# A nanobody against a Methylobacterium ribonuclease

The target, a ribonuclease sequence from an unclassified Methylobacterium: MALLGDGRQRVHPFVIGELALGSLRDRTTVLTPLERMPSTPIAEPDEVMHLITEQALHGLGIGYVDAHLLASAELMPGSRIWTRDRRLAAASERLGLSYHAPH

The starting binder, a 125-residue nanobody: QVQLVETGGGLVQTGGSLRLSCKASGRTSSILYAGWFRQAPGKERDFVAKIVIANGYATYADSVKGRFTISRDNASNMVYLLMNNLKPEDTAVYYCAATDGYYGPLSDPSGYAYWGQGTQVTVSS

Backbone model:
Amino acid sequence: MALLGDGRQRVHPFVIGELALGSLRDRTTVLTPLERMPSTPIAEPDEVMHLITEQALHGLGIGYVDAHLLASAELMPGSRIWTRDRRLAAASERLGLSYHAPH
Amino acid sequence: QVQLVETGGGLVQTGGSLRLSCKASGRTSSILYAGWFRQAPGKERDFVAKIVIANGYATYADSVKGRFTISRDNASNMVYLLMNNLKPEDTAVYYCAATDGYYGPLSDPSGYAYWGQGTQVTVSS
């Protein structure tokens, strides 16, 4: 799960959708808190395509929802992405968008 | 919360150039997008251009691509529209718009929460 941090936690609506398609054991326990969180803005498709091209995000093993999360972070200056997904974390680091948890 | 004021309109000959300015004041740090719309007499307010404030990515209506350039200066809270190779059909009141959220499609007036009062651009033949 990837979260944007800019002084507040936000969830991307497409991330909620991806989780909802998964095999969740406790669907309500997972989804209800996420649906109550503030949302990120959603970048338009041409903005996402621009980011993919400009930052050469092809071939990194990230999905289109991951690219949307990166584009949303770009819309909100000072935001950072926290994720346990290795590939998204690497792409986030490359773009200077990684959240680094303090000890 | 956000106030927008356009300047720079006027009368110009066909083929000429003009630069419109839009000054934003108030809670400008919440603005995600800015744009320009125009309205000719008896017509609806039409999309001209929009810009992502954070990274400068710009999108244009087909009718102005290659002739108009939207830009912004975040330090001065300014948004600009450079209009080159002007044509009589560009004659309209030009409005600056901004949004701090998602209210609708950004190529449509419904996508924007804040509006200026407009500045007249007249292109003579």

The site comprises target Asp46, Glu47, His50, Glu74 and Leu75 in helices, and Pro41, Ile42, Ala43, Glu44 and Pro77 in loops. Numbering runs sequentially along each chain, without an antibody scheme. All structures here are modeled, so every binding effect is a prediction rather than a measurement.

Each candidate mutates the reference, the best binder so far, and is compared with it. The starting binder is the first reference.

## The binder loops facing the acidic helix

Problem. Do tyrosine 57 to aspartate and threonine 59 to leucine together gain affinity?

Solution. No, predicted affinity falls. In CDR2, Tyr57 and Thr59 both hydrogen-bond to target Asp46, and the ring also lies against Glu47 and His50. The candidate has no reliable pose. Aspartate may repel these acids, and leucine's side chain cannot hydrogen-bond.

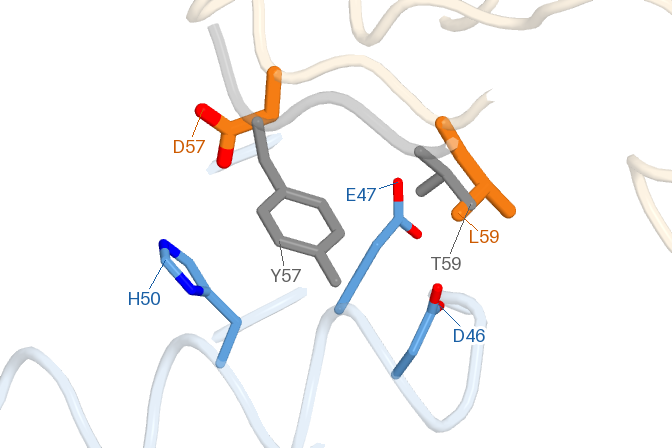
Tyrosine 57 to aspartate and threonine 59 to leucine near Asp46, Glu47 and His50, with old side chains gray, new ones orange and target residues blue. In every panel, a dashed line is a polar contact in that particular model; the text counts only contacts that most of the models share.

Problem. Does the binder bind better with valine 52 to lysine and tyrosine 57 to leucine?

Solution. No, it is predicted to bind worse, with no trustworthy placement. Val52 of CDR2 rests against target Glu47 and Leu75. Lysine may fit poorly there, while leucine gives up Tyr57's ring and hydroxyl; either could be responsible.

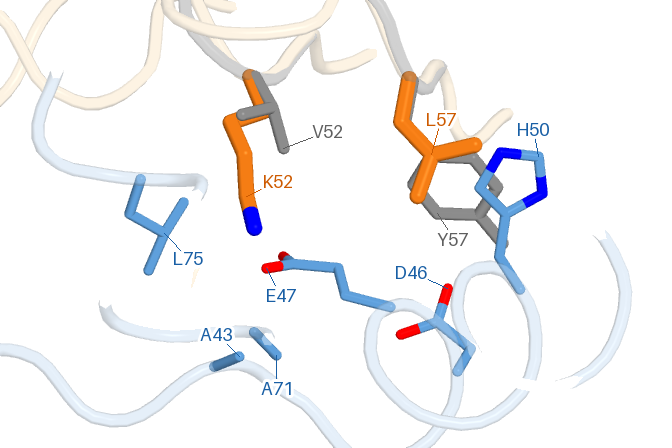
Valine 52 to lysine and tyrosine 57 to leucine, overlaid on the reference pose near target Asp46, Glu47, His50 and Leu75.

Problem. Are tyrosine 33 to asparagine and asparagine 55 to tyrosine likely to make the binder stickier?

Solution. No, it is predicted to be less sticky, and its pose is uncertain. Tyr33 of CDR1 hydrogen-bonds to target Glu47 and contacts Leu75, a span asparagine may be too short to cover. Asn55 of CDR2 only grazes target Glu74, but the added ring could also matter.

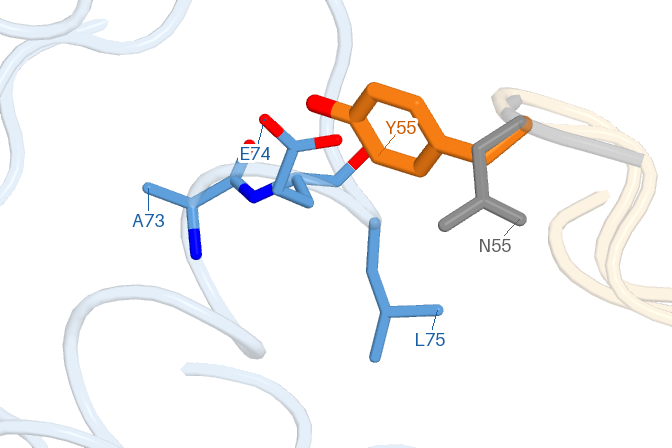
Asparagine 55 to tyrosine, overlaid on the reference pose near target Ala73, Glu74 and Leu75.

Problem. Is the candidate with lysine 50 to serine and tyrosine 102 to serine a poorer binder than the reference?

Solution. Yes, it is predicted to be poorer and has no dependable pose. Lys50 of CDR2 forms a salt bridge with target Glu44, whereas Tyr102 of CDR3 just brushes Ile42. Losing the charge is the likelier cause, though the pair cannot establish that.

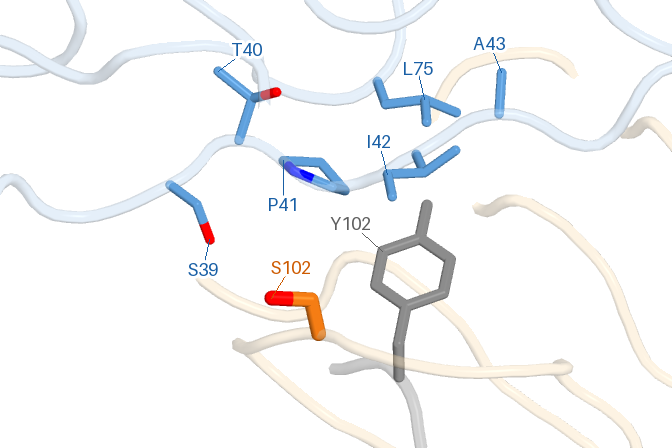
Tyrosine 102 to serine near target Pro41, Ile42 and Ala43.

Problem. How does valine 52 to isoleucine rate as a change to binding?

Solution. Neutral, by prediction. Isoleucine touches target Glu47 and Leu75 just as valine does, so the extra methylene appears tolerated without adding anything. Val52 stays.

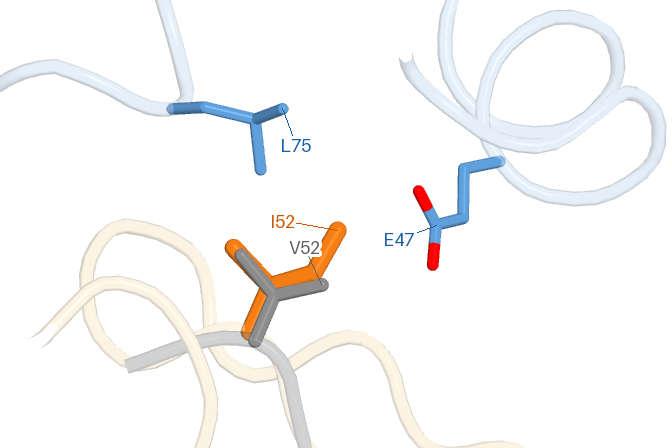
Valine 52 to isoleucine beside target Glu47 and Leu75.

Problem. Do tyrosine 33 to lysine and valine 52 to glutamine together gain affinity?

Solution. No, modeled affinity drops and no convincing pose emerges. Both original residues contact target Glu47 and Leu75. Lysine could in principle pair with the acid, but it removes the ring while glutamine makes a nonpolar contact polar. Their effects cannot be separated.

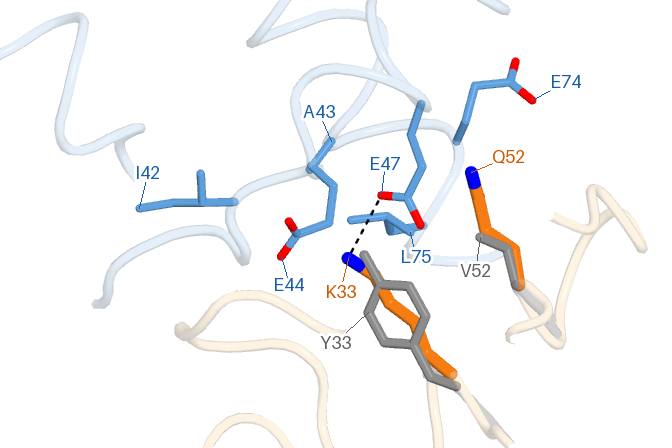
Tyrosine 33 to lysine and valine 52 to glutamine near target Ile42, Glu44, Glu47 and Leu75.

Problem. Does binding improve with asparagine 55 to lysine and tyrosine 57 to phenylalanine?

Solution. No, predicted binding is worse and the placement unreliable. Phenylalanine lacks the hydroxyl for bonding to target Asp46, a plausible cost, although the lysine introduced near target Glu74 may contribute.

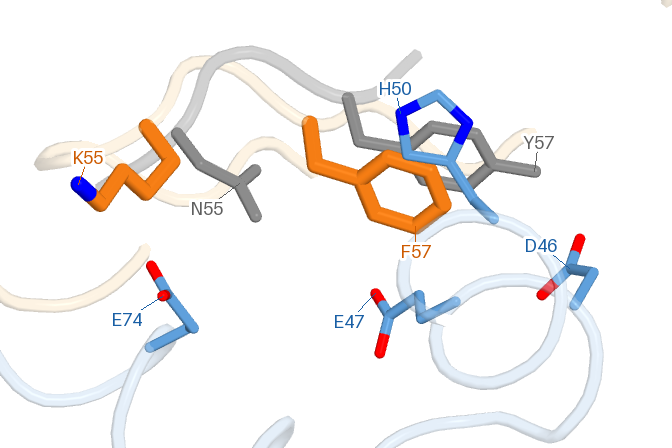
Asparagine 55 to lysine and tyrosine 57 to phenylalanine near target Asp46, Glu47, His50 and Glu74.

## Packing around Leu75, Pro41 and Glu44

Problem. Are valine 52 to phenylalanine and leucine 106 to valine likely to make the binder stickier?

Solution. No, it is expected to be less sticky, with no settled pose. Phenylalanine may crowd target Glu47 and Leu75, and valine may shorten the reach of CDR3's Leu106, which leans on target Glu44.

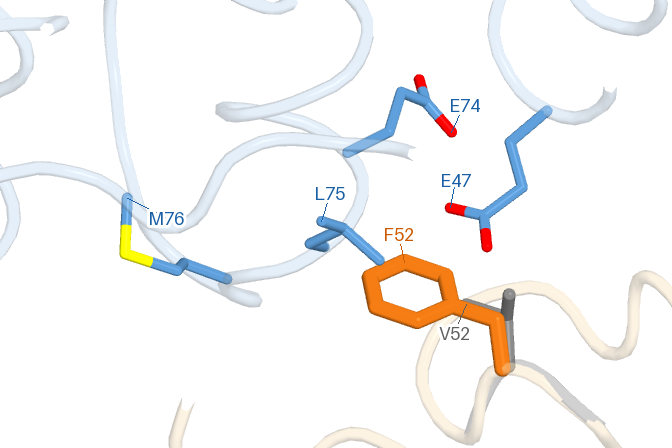
Valine 52 to phenylalanine, overlaid on the reference pose near target Glu47, Glu74, Leu75 and Met76.

Problem. Does leucine 32 to glutamine give a poorer binder than the reference?

Solution. Yes, a poorer one by prediction, without a credible pose. Leu32 of CDR1 sits against target Pro41, whose nonpolar ring probably suits a hydrocarbon better than an amide.

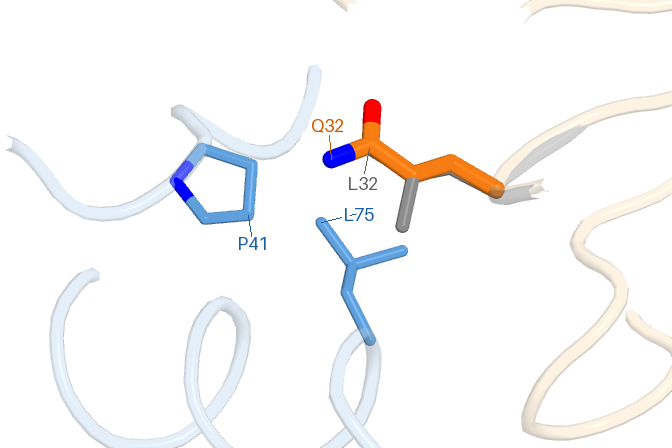
Leucine 32 to glutamine, overlaid on the reference pose near target Pro41 and Leu75.

Problem. How does tyrosine 57 to tryptophan rate?

Solution. Harmful, by prediction, and the pose becomes uncertain. Aromatic character alone seems insufficient along target Asp46, Glu47 and His50: tryptophan is bulkier and lacks tyrosine's hydroxyl.

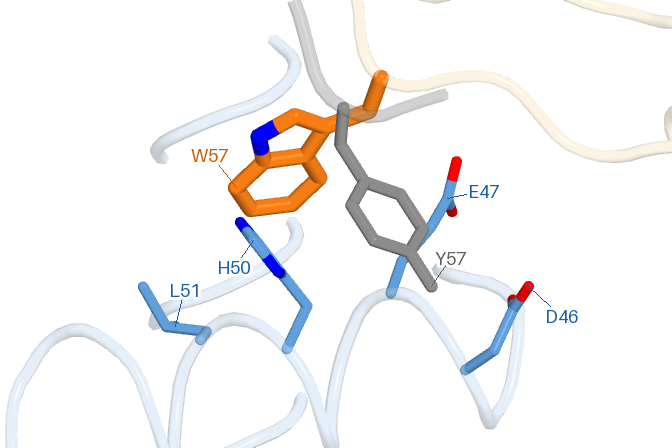
Tyrosine 57 to tryptophan near target Asp46, Glu47, His50 and Leu51.

Problem. Do valine 52 to threonine and leucine 106 to methionine together gain affinity?

Solution. No, computed affinity declines, with no reliable placement. Threonine has valine's shape but brings a hydroxyl to the contact with target Glu47 and Leu75. Methionine alters the contact with target Glu44, so this pair alone leaves the cause open.

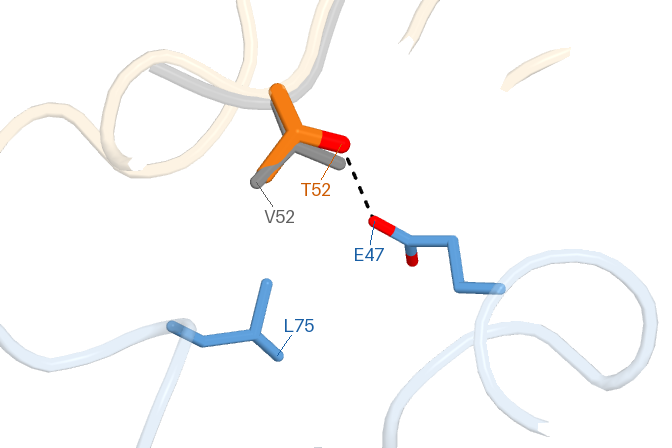
Valine 52 to threonine beside target Glu47 and Leu75.

Problem. Does leucine 106 to methionine alone improve binding?

Solution. No, predicted binding stays about the same. Met106 keeps the contact with target Glu44 and adds a backbone hydrogen bond to it, while binder Lys50 trades its salt bridge from Glu44 to Glu47. This points to threonine 52 as the previous candidate's liability. Leu106 stays.

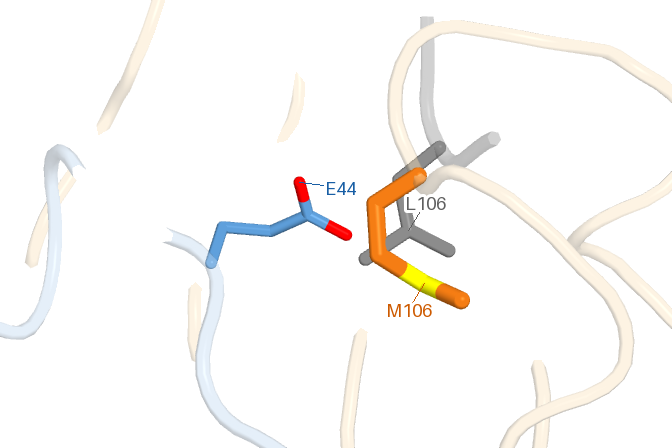
Leucine 106 to methionine beside target Glu44.

## The acidic patch and its rim

Problem. Is threonine 59 to lysine likely to make the binder stickier?

Solution. Yes, it is predicted to be stickier. Lys59 rests against target Asp46, giving up threonine's hydrogen bond. The new bonds arise elsewhere: binder Lys50 now bridges to Asp46 and Glu47 as well as Glu44, and Leu106 gains a backbone hydrogen bond to Glu44. The added charge may help seat the binder on the acidic patch. This candidate becomes the reference.

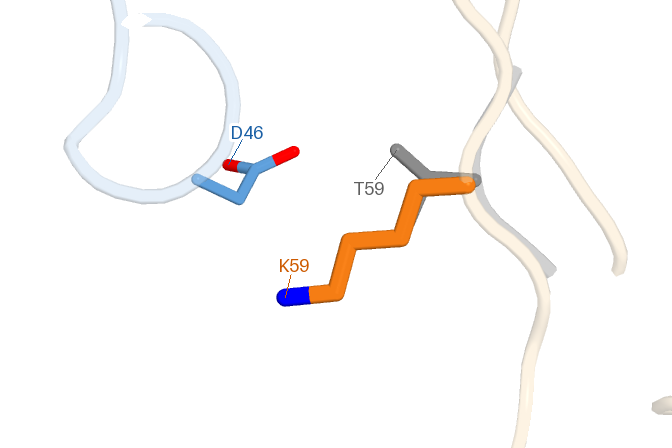
Threonine 59 to lysine beside target Asp46.

Problem. Is the candidate with tyrosine 57 to histidine and leucine 106 to tyrosine a poorer binder than the reference?

Solution. Yes, it is predicted to be poorer. His57 touches and hydrogen-bonds to target Glu47 and His50 but loses Asp46. Tyr106 preserves leucine's contacts with target Glu44. Losing Asp46 is a plausible cause, though neither mutation is isolated.

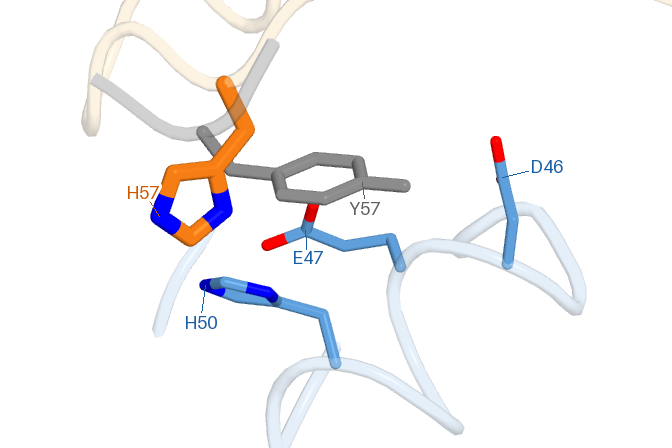
Tyrosine 57 to histidine near target Asp46, Glu47 and His50.

Problem. How do lysine 59 to arginine and leucine 106 to tyrosine rate together?

Solution. Harmful, by prediction, with no dependable pose. Arginine keeps the charge near target Asp46 but changes the shape. Tyr106 appears in both this setback and the previous one, so its bulk near target Glu44 is also suspect.

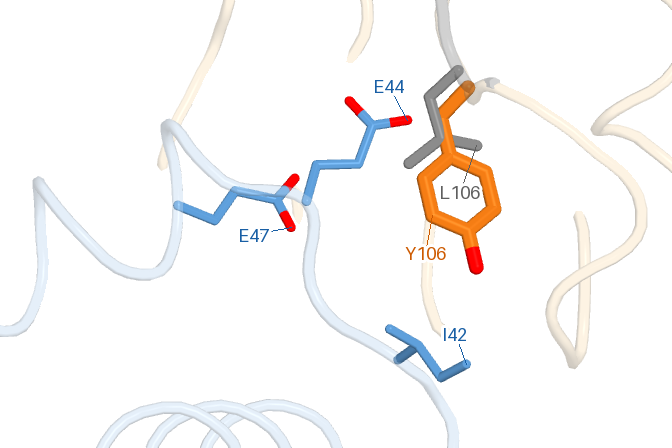
Leucine 106 to tyrosine near target Ile42, Glu44 and Glu47.

Problem. Do leucine 32 to isoleucine and asparagine 55 to threonine together gain affinity?

Solution. Yes, predicted affinity improves. Ile32 keeps target Pro41 and also reaches Leu75, while Thr55 settles against Glu74, which asparagine only grazed. Closer packing may explain the gain, but the credit cannot be divided. Both mutations enter the reference.

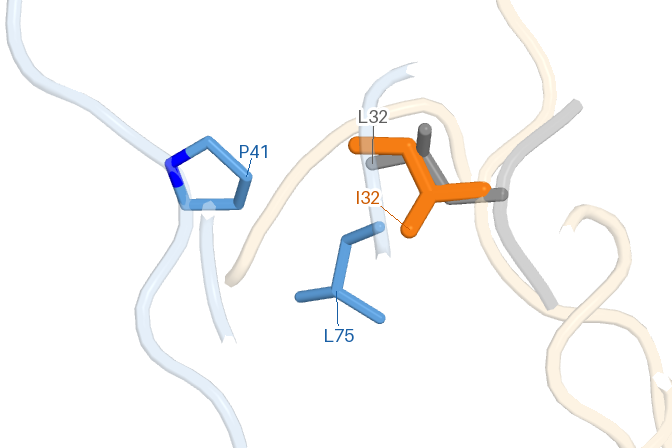
Leucine 32 to isoleucine near target Pro41 and Leu75.

Problem. Does tyrosine 57 to serine improve binding?

Solution. No, predicted binding is far worse, and no credible pose remains. Serine has a hydroxyl but probably cannot carry it to target Asp46 or replace the ring against Glu47 and His50. Alongside the tryptophan result, this suggests that tyrosine's particular shape and reach matter.

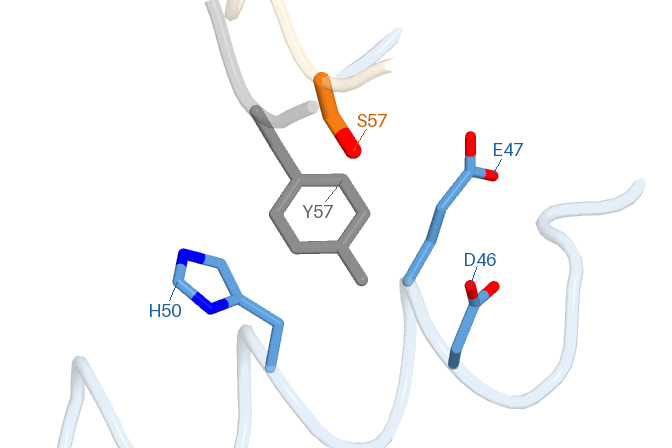
Tyrosine 57 to serine near target Asp46, Glu47 and His50.

Problem. Is lysine 50 to asparagine likely to make the binder stickier?

Solution. No, it is predicted to be far less sticky, with no trustworthy placement. Short, neutral asparagine cannot reproduce the salt bridges to target Glu44, Asp46 and Glu47. This fits the earlier decline when serine occupied this position.

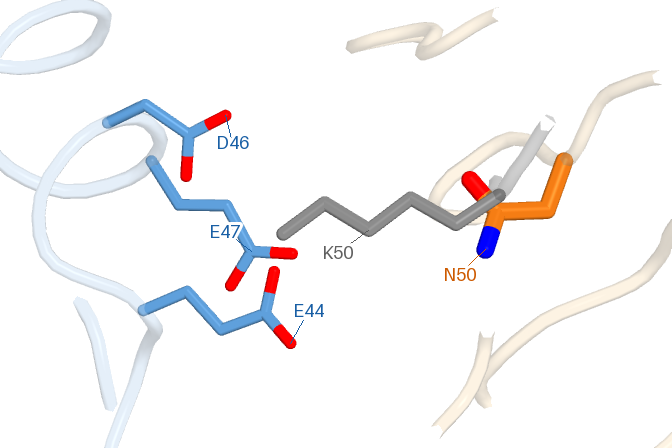
Lysine 50 to asparagine near target Glu44, Asp46 and Glu47.

Problem. Does tyrosine 33 to arginine give a poorer binder than the reference?

Solution. No, it is predicted to be a far better one. Arg33 replaces the hydrogen bond to target Glu47 with a salt bridge, keeps Leu75 and hydrogen-bonds to the backbone of Ile42. Binder Tyr102 now lies against Ile42 and hydrogen-bonds to Glu44, and Lys50 packs against Glu47, although Ile32 loses Leu75. Arginine's branched, charged tip can engage an acid and a backbone together, which lysine and asparagine may do less well, though both were tried only in pairs. This mutation is kept.

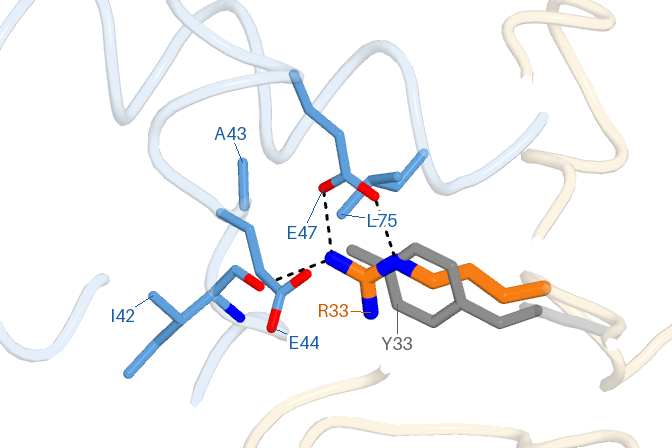
Tyrosine 33 to arginine near target Ile42, Ala43, Glu44, Glu47 and Leu75.

## What the target wants

The best design combines Ile32, Arg33, Thr55 and Lys59. It has a confidently modeled interface and is predicted to bind far better than the starting binder.

Its sequence: QVQLVETGGGLVQTGGSLRLSCKASGRTSSIIRAGWFRQAPGKERDFVAKIVIATGYAKYADSVKGRFTISRDNASNMVYLLMNNLKPEDTAVYYCAATDGYYGPLSDPSGYAYWGQGTQVTVSS

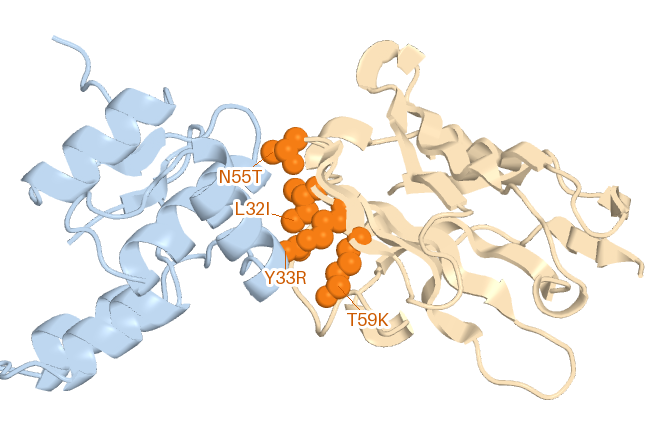
The whole final complex, with the target pale blue, the binder pale orange and side chains that differ from the start as orange spheres.

The predictions favor long, positively charged side chains facing the target's Glu44, Asp46 and Glu47: lysine at binder positions 50 and 59, and arginine at 33, which also reaches the Ile42 backbone. They favor tyrosine at 57, bonding to Asp46 and covering Glu47 and His50.

Around that core, they favor an aliphatic residue at 32 against Pro41, valine or isoleucine at 52 against Glu47 and Leu75, and leucine or methionine at 106 against Glu44. Binder Tyr102, against Ile42 and Glu44, and Ala54, against Pro77, complete the interface. Thr55 is supported only in combination with Ile32.

The predictions argue against neutralizing Lys50, replacing Tyr57, or putting polar side chains at 32 or 52. Aromatic residues at 52 or 106 also look unfavorable, though that evidence comes only from paired mutations.